# Mutations in a nanobody modelled against a CheW-like protein

The target is a CheW-like domain-containing protein from Thermodesulfobacterium, and the sequence used may represent a single domain.

Target sequence: MKRIGSLQNFITVLPSNEKFLVLIDYPQLIDLEKLLKVKLGVTHEKKKRPAILWKEAEESKEFFYLVFLTASKKTSVSVDLDFCPNKNSLCKKFWFYRNSYVFQTLDQKLLAVKIKDVALISKIIYCGFCEDLDHLNKMNFIEI

The binder is a nanobody (VHH) of 112 residues.

Starting design: EVQLVESGGGLVQAGGSLRLSCVASGITLKRDILAWYRQPPGNERDWVATIYKENTDYADSVKGRFTVSRDNAKNTLYLQMNSLEPEDTATYYCWDLNNDIWGQGTLVTVSS

Both chains are numbered sequentially, without an antibody numbering scheme. The site centres on the target's N-terminal stretch, including I4, N9, F10, T12, V13 and P15, and extends to N88 and S89 in a loop and Y126 in a strand. The nanobody meets it with all three CDRs and several framework residues.

All structures are computed rather than measured, and every statement about binding is a prediction drawn from the modelled interface. Each variant is built on, and compared with, the best design so far.

## 1. I33T and T56G

Together, I33T in CDR1 and T56G in CDR2 are expected to reduce affinity sharply. The binder's I33 packs against target F10 and Y126, whereas its T56 only grazes target V13. The variant cannot be placed reliably on the target. A smaller, polar threonine probably suits those aromatic rings poorly, but glycine may also loosen CDR2, and the effects cannot be separated.

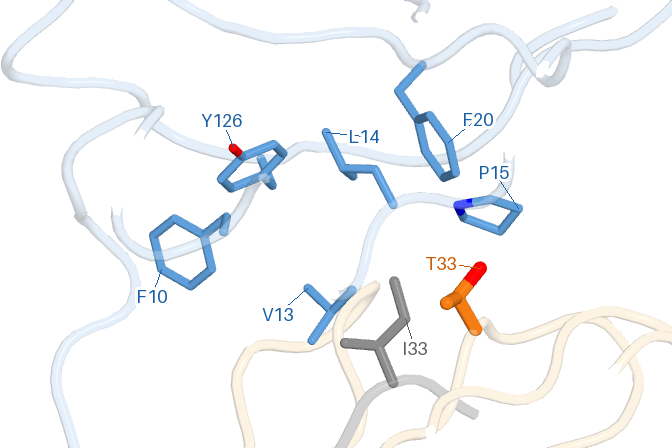
I33T beside target F10, F20 and Y126, with the old side chain gray, the new one orange and the target's residues blue. In every panel, a dashed line is a polar contact in that particular model; the discussion ignores those that don't recur across predictions.

## 2. N98Q

The CDR3 mutation N98Q is expected to leave affinity essentially unchanged. Asparagine hardly reaches target N86, while the longer glutamine forms hydrogen bonds to that residue's backbone and to target Y126. These bonds may do little more than replace bonds to water. The starting design is retained.

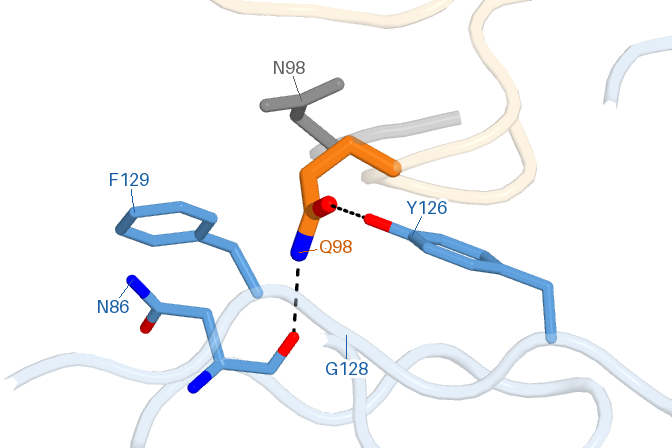
N98Q with target N86, Y126, G128 and F129.

## 3. T50P and D100I

Combining T50P in CDR2 with D100I in CDR3 is expected to enhance affinity. Proline gives up threonine's hydrogen bond to the backbone of target N9 but still packs on target F10 and V13. Isoleucine loses aspartate's hydrogen bonds to target S89, keeps the contact with N88 and reaches L90. The binder's A35 also comes to rest against target F10.

Nonpolar packing seems to compensate for the lost hydrogen bonds, although neither mutation can be credited alone. Both are carried forward.

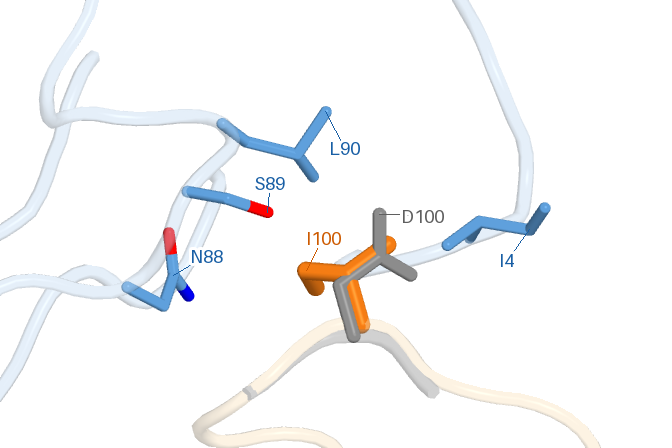
D100I near target I4, N88, S89 and L90, with the old binder laid onto the new pose.

## 4. Y52T

A large loss of affinity is predicted for Y52T in CDR2. The tyrosine ring lies against target V13, P15 and F129, and with threonine no dependable binding pose emerges. The short side chain probably cannot span this nonpolar surface.

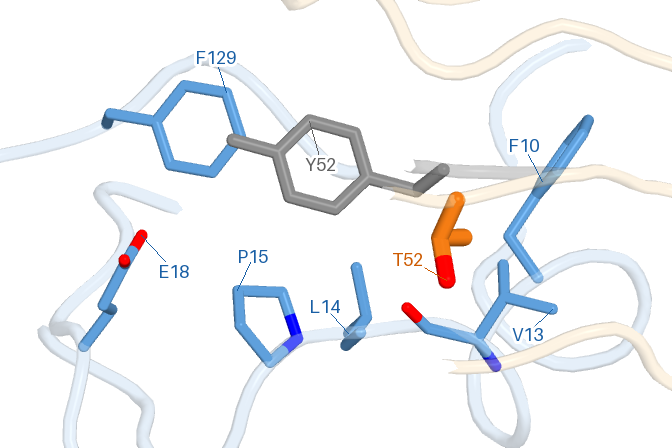
Y52T, superimposed on the earlier pose, with target V13, P15, E18 and F129.

## 5. Y52D and N99D

Y52D in CDR2, paired with N99D in CDR3, is expected to reduce affinity greatly. The binder's N99 merely brushes target S89, so the ring at position 52 is the more evident loss in a complex that is now uncertain. Aspartate there would also put a negative charge near target E18. A contribution from N99D cannot be excluded.

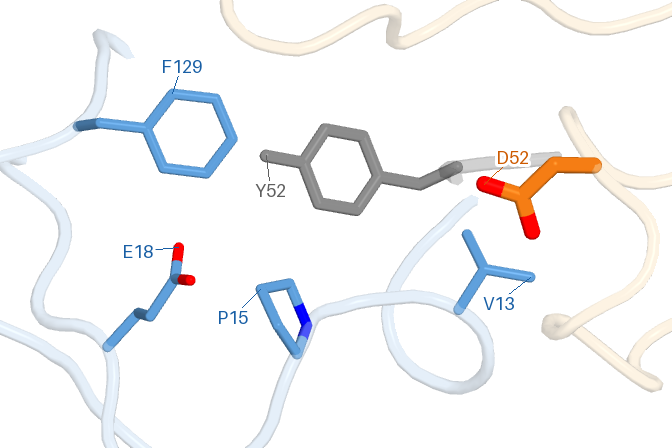
Y52D on the earlier pose, alongside target V13, P15, E18 and F129.

## 6. Y52R

With Y52R, predicted affinity falls steeply. Arginine is long and could in principle pair with target E18, yet the model settles on no convincing pose. Taken with the other substitutions here, this suggests that target V13 and P15 call for a broad, uncharged ring, for which length alone is no substitute.

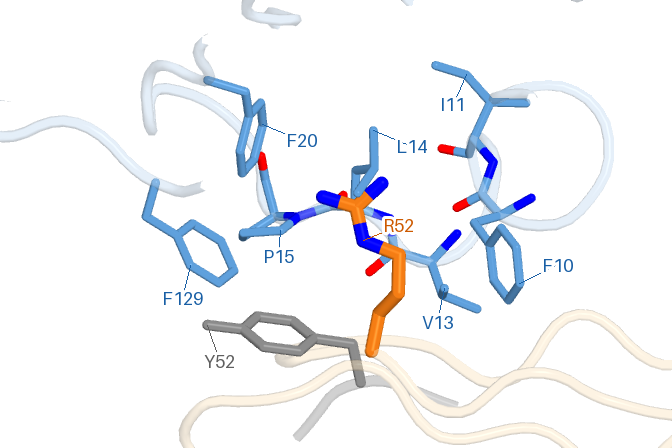
Y52R overlaid on the earlier pose, with target residues including V13, P15 and F129.

## 7. D57Y

D57Y in CDR2 is expected to reduce affinity substantially. The aspartate both touches and hydrogen-bonds to target T12, whereas the tyrosine variant has no well-defined placement. A bulky ring may be unable to reproduce this short-range polar contact.

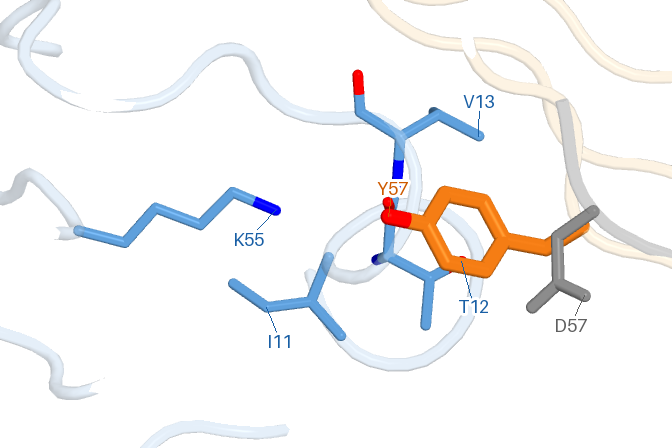
D57Y placed on the earlier pose, near target I11, T12, V13 and K55.

## 8. N55K

The model predicts much weaker binding for N55K in CDR2. Asparagine rests on target V13 and hydrogen-bonds to its backbone, an interaction that depends on distance and direction. Lysine, which yields no trustworthy pose, is probably too long and flexible to preserve it.

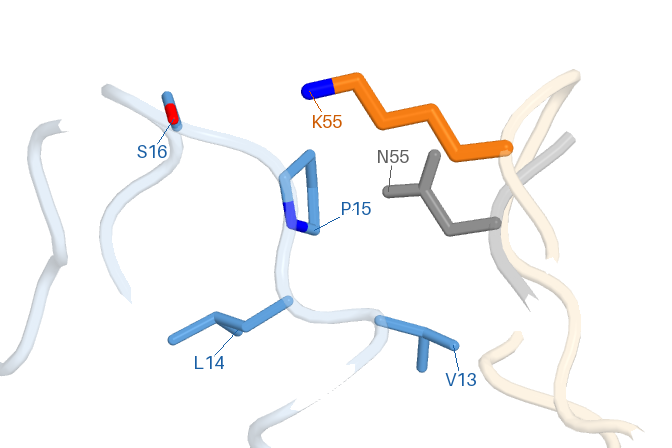
N55K beside target V13, L14, P15 and S16.

## 9. L97P

In CDR3, L97P is expected to reduce affinity severely. Leucine packs against target G5, F10 and Y126, and its replacement leaves the binding mode unresolved. Proline has less reach and constrains the backbone, so lost packing and a distorted loop are both plausible causes.

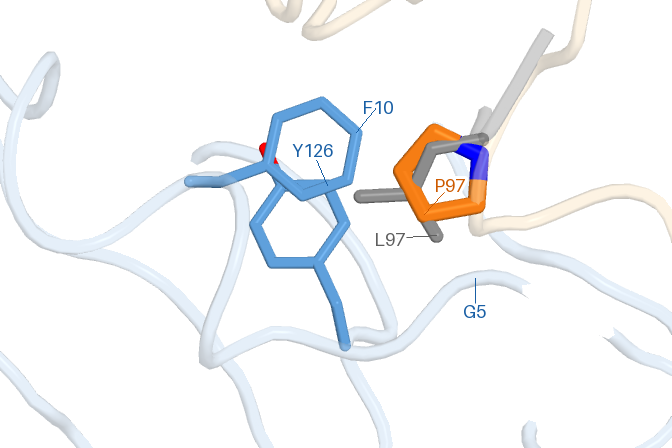
L97P with target G5, F10 and Y126.

## 10. K53P and L97Q

Predicted affinity drops markedly when K53P in CDR2 accompanies L97Q in CDR3. The former removes a salt bridge to target E18, and the latter puts a polar amide where leucine meets target F10 and Y126. No reliable complex results. Either mutation could be responsible, though the outcome is consistent with a need for nonpolar bulk at position 97.

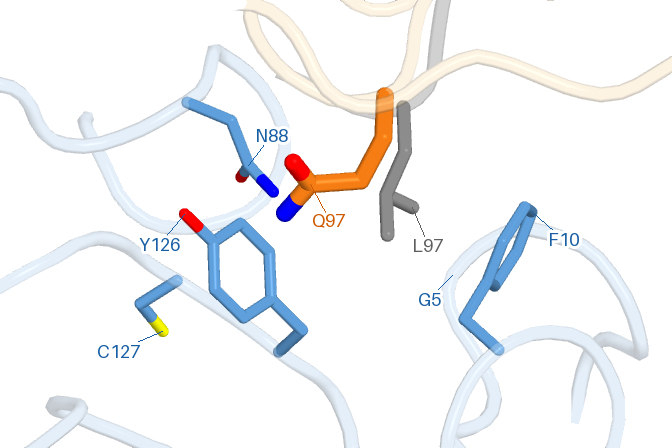
L97Q superimposed on the earlier pose, with target residues including G5, F10 and Y126.

## 11. P50V

P50V in CDR2 is expected to reduce affinity considerably. Valine packs on target F10 and V13 just as proline does, and the binder's N98 even gains contact with target Y126. The contacts therefore do not explain the loss. Proline may fit more closely or hold the backbone in a favourable shape.

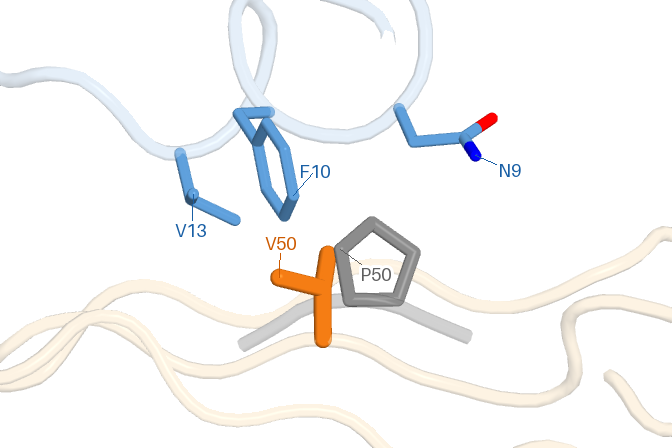
P50V next to target N9, F10 and V13.

## 12. I100F

The CDR3 mutation I100F is expected to enhance affinity. Phenylalanine keeps isoleucine's packing on target N88 and L90 and extends to target I4. Elsewhere, the binder's R31 gains salt bridges to target E18 and E131, while its W95 loses contact with target F10.

The larger ring plausibly fills the space between the target's N-terminus and its L90 loop, although the new salt bridges may also contribute. This variant becomes the best design so far.

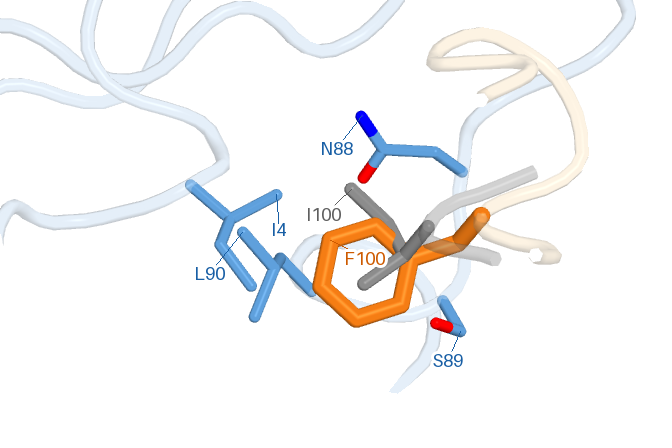
I100F among target I4, N88, S89 and L90.

## 13. R31H and P50A

Weaker binding is predicted for R31H in CDR1 combined with P50A in CDR2. Arginine pairs with target E18 and E131 and packs on F129, whereas histidine, shorter and mostly neutral, makes no persistent contact. Alanine retains proline's contacts with target F10 and V13, and the binder's Y52 loses a hydrogen bond to target E18. The lost charge pairing is a likely cause, but P50A may share responsibility.

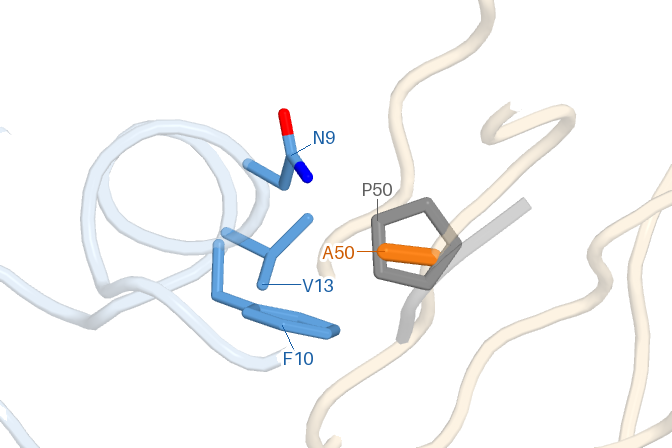
P50A with target N9, F10 and V13.

## 14. R31G

On its own, R31G is expected to reduce affinity strongly. Glycine keeps none of arginine's contacts with target E18, E131 and F129, and new packing between the binder's Y52 and target L14 does not compensate. This supports a role for a long, positive side chain at the acidic edge of the site, though glycine may also make CDR1 more mobile.

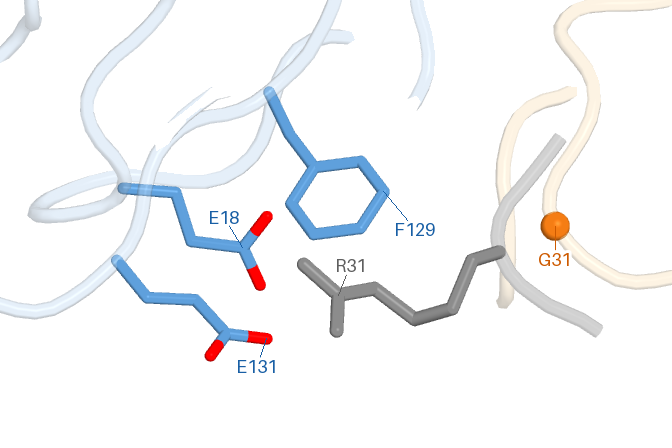
R31G near target E18, F129 and E131.

## 15. I33M

A gain in affinity is predicted for I33M in CDR1. Methionine preserves the packing on target F10 and Y126 and also reaches L14 and F20. The binder's W95 regains contact with target F10, while its W47 loses a hydrogen bond to the backbone of target N9 and its W102 parts from target I4.

The longer, unbranched side chain appears to fill this hydrophobic pocket well enough to outweigh those losses. M33 joins P50 and F100 in the best design so far.

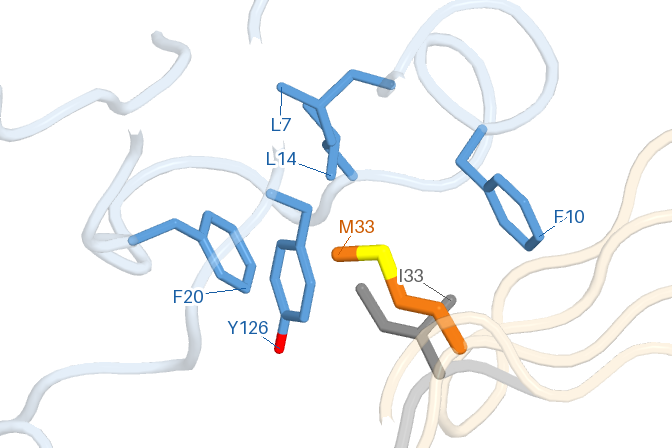
I33M surrounded by target L7, F10, L14, F20 and Y126.

## 16. N55R

N55R in CDR2 is expected to reduce affinity drastically. As with lysine, the model finds no secure pose once asparagine's hydrogen bond to the backbone of target V13 is removed. Arginine is a capable hydrogen-bond donor, but probably presents its polar group too far out.

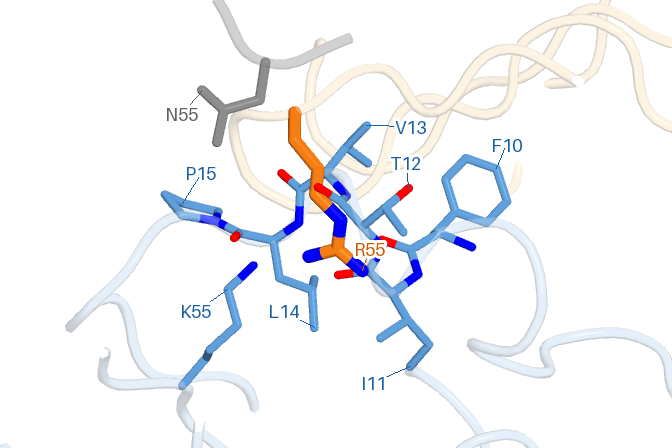
N55R laid onto the earlier pose, with target residues including T12, V13 and P15.

## 17. M33K

For M33K in CDR1, the prediction is a major loss of affinity. Lysine resembles methionine in length, but would carry a charge into the pocket lined by target F10, L14, F20 and Y126. The variant lacks a credible pose, which suggests that reach helps here only when the side chain is nonpolar.

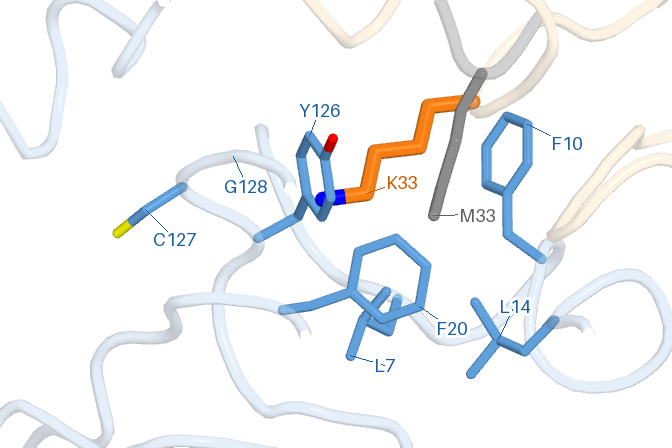
M33K on the earlier pose, with target residues including F10, L14, F20 and Y126.

## 18. N55Y

N55Y in CDR2 is expected to reduce affinity by a wide margin. Tyrosine loses both the packing and the backbone hydrogen bond at target V13, and only skims target E18. The binder's Y52 gains contact with target F129, but its N98 no longer packs on target Y126. Every replacement tried at position 55 is larger than asparagine, so a compact polar group seems the better fit.

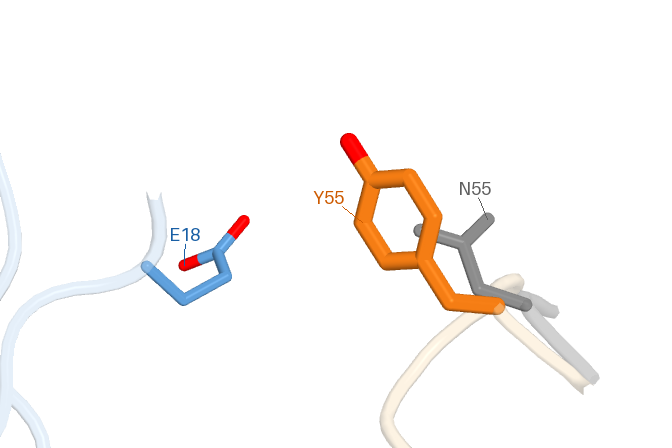
N55Y near target E18, with the old binder laid onto the new pose.

## What this target asks of a binder

The best design overall is the variant from section 15, which differs from the start by I33M, T50P and D100F. Its interface is modelled with confidence, and it is expected to bind far more strongly than the starting design.

Final design: EVQLVESGGGLVQAGGSLRLSCVASGITLKRDMLAWYRQPPGNERDWVAPIYKENTDYADSVKGRFTVSRDNAKNTLYLQMNSLEPEDTATYYCWDLNNFIWGQGTLVTVSS

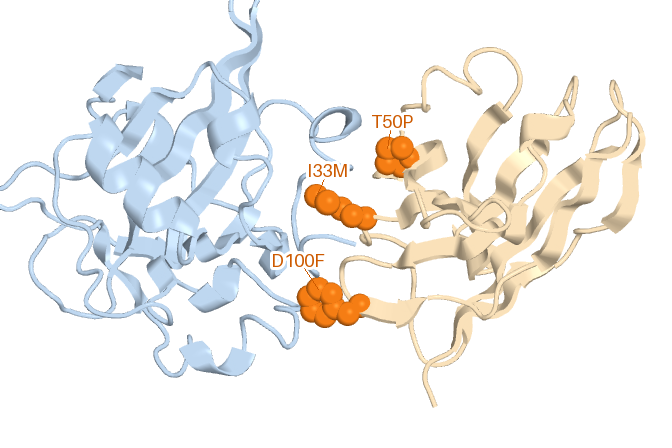
The final complex, with the target pale blue, the binder pale orange and side chains that differ from the start shown as orange spheres.

The predictions favour a hydrophobic core around target F10. On the binder, this means a long nonpolar side chain at position 33 reaching target L14, F20 and Y126, leucine at 97, and proline rather than valine at 50. On either side, aromatic rings are preferred: the binder's Y52 over target V13 and P15, and its F100 against target I4 and L90.

Around this core, the predictions favour short polar side chains, with the binder's N55 bonding to the backbone of target V13 and its D57 to target T12. The binder's R31 complements target E18 and E131. Its K53 also pairs with E18, although that residue is never tested alone.

The changes to avoid, on these predictions, are charge at position 33, loss of the ring at 52, proline at 97, extra bulk at 55 or 57, and removal of the arginine at 31. Added hydrogen bonds alone, as at position 98, need not bring any expected gain in affinity.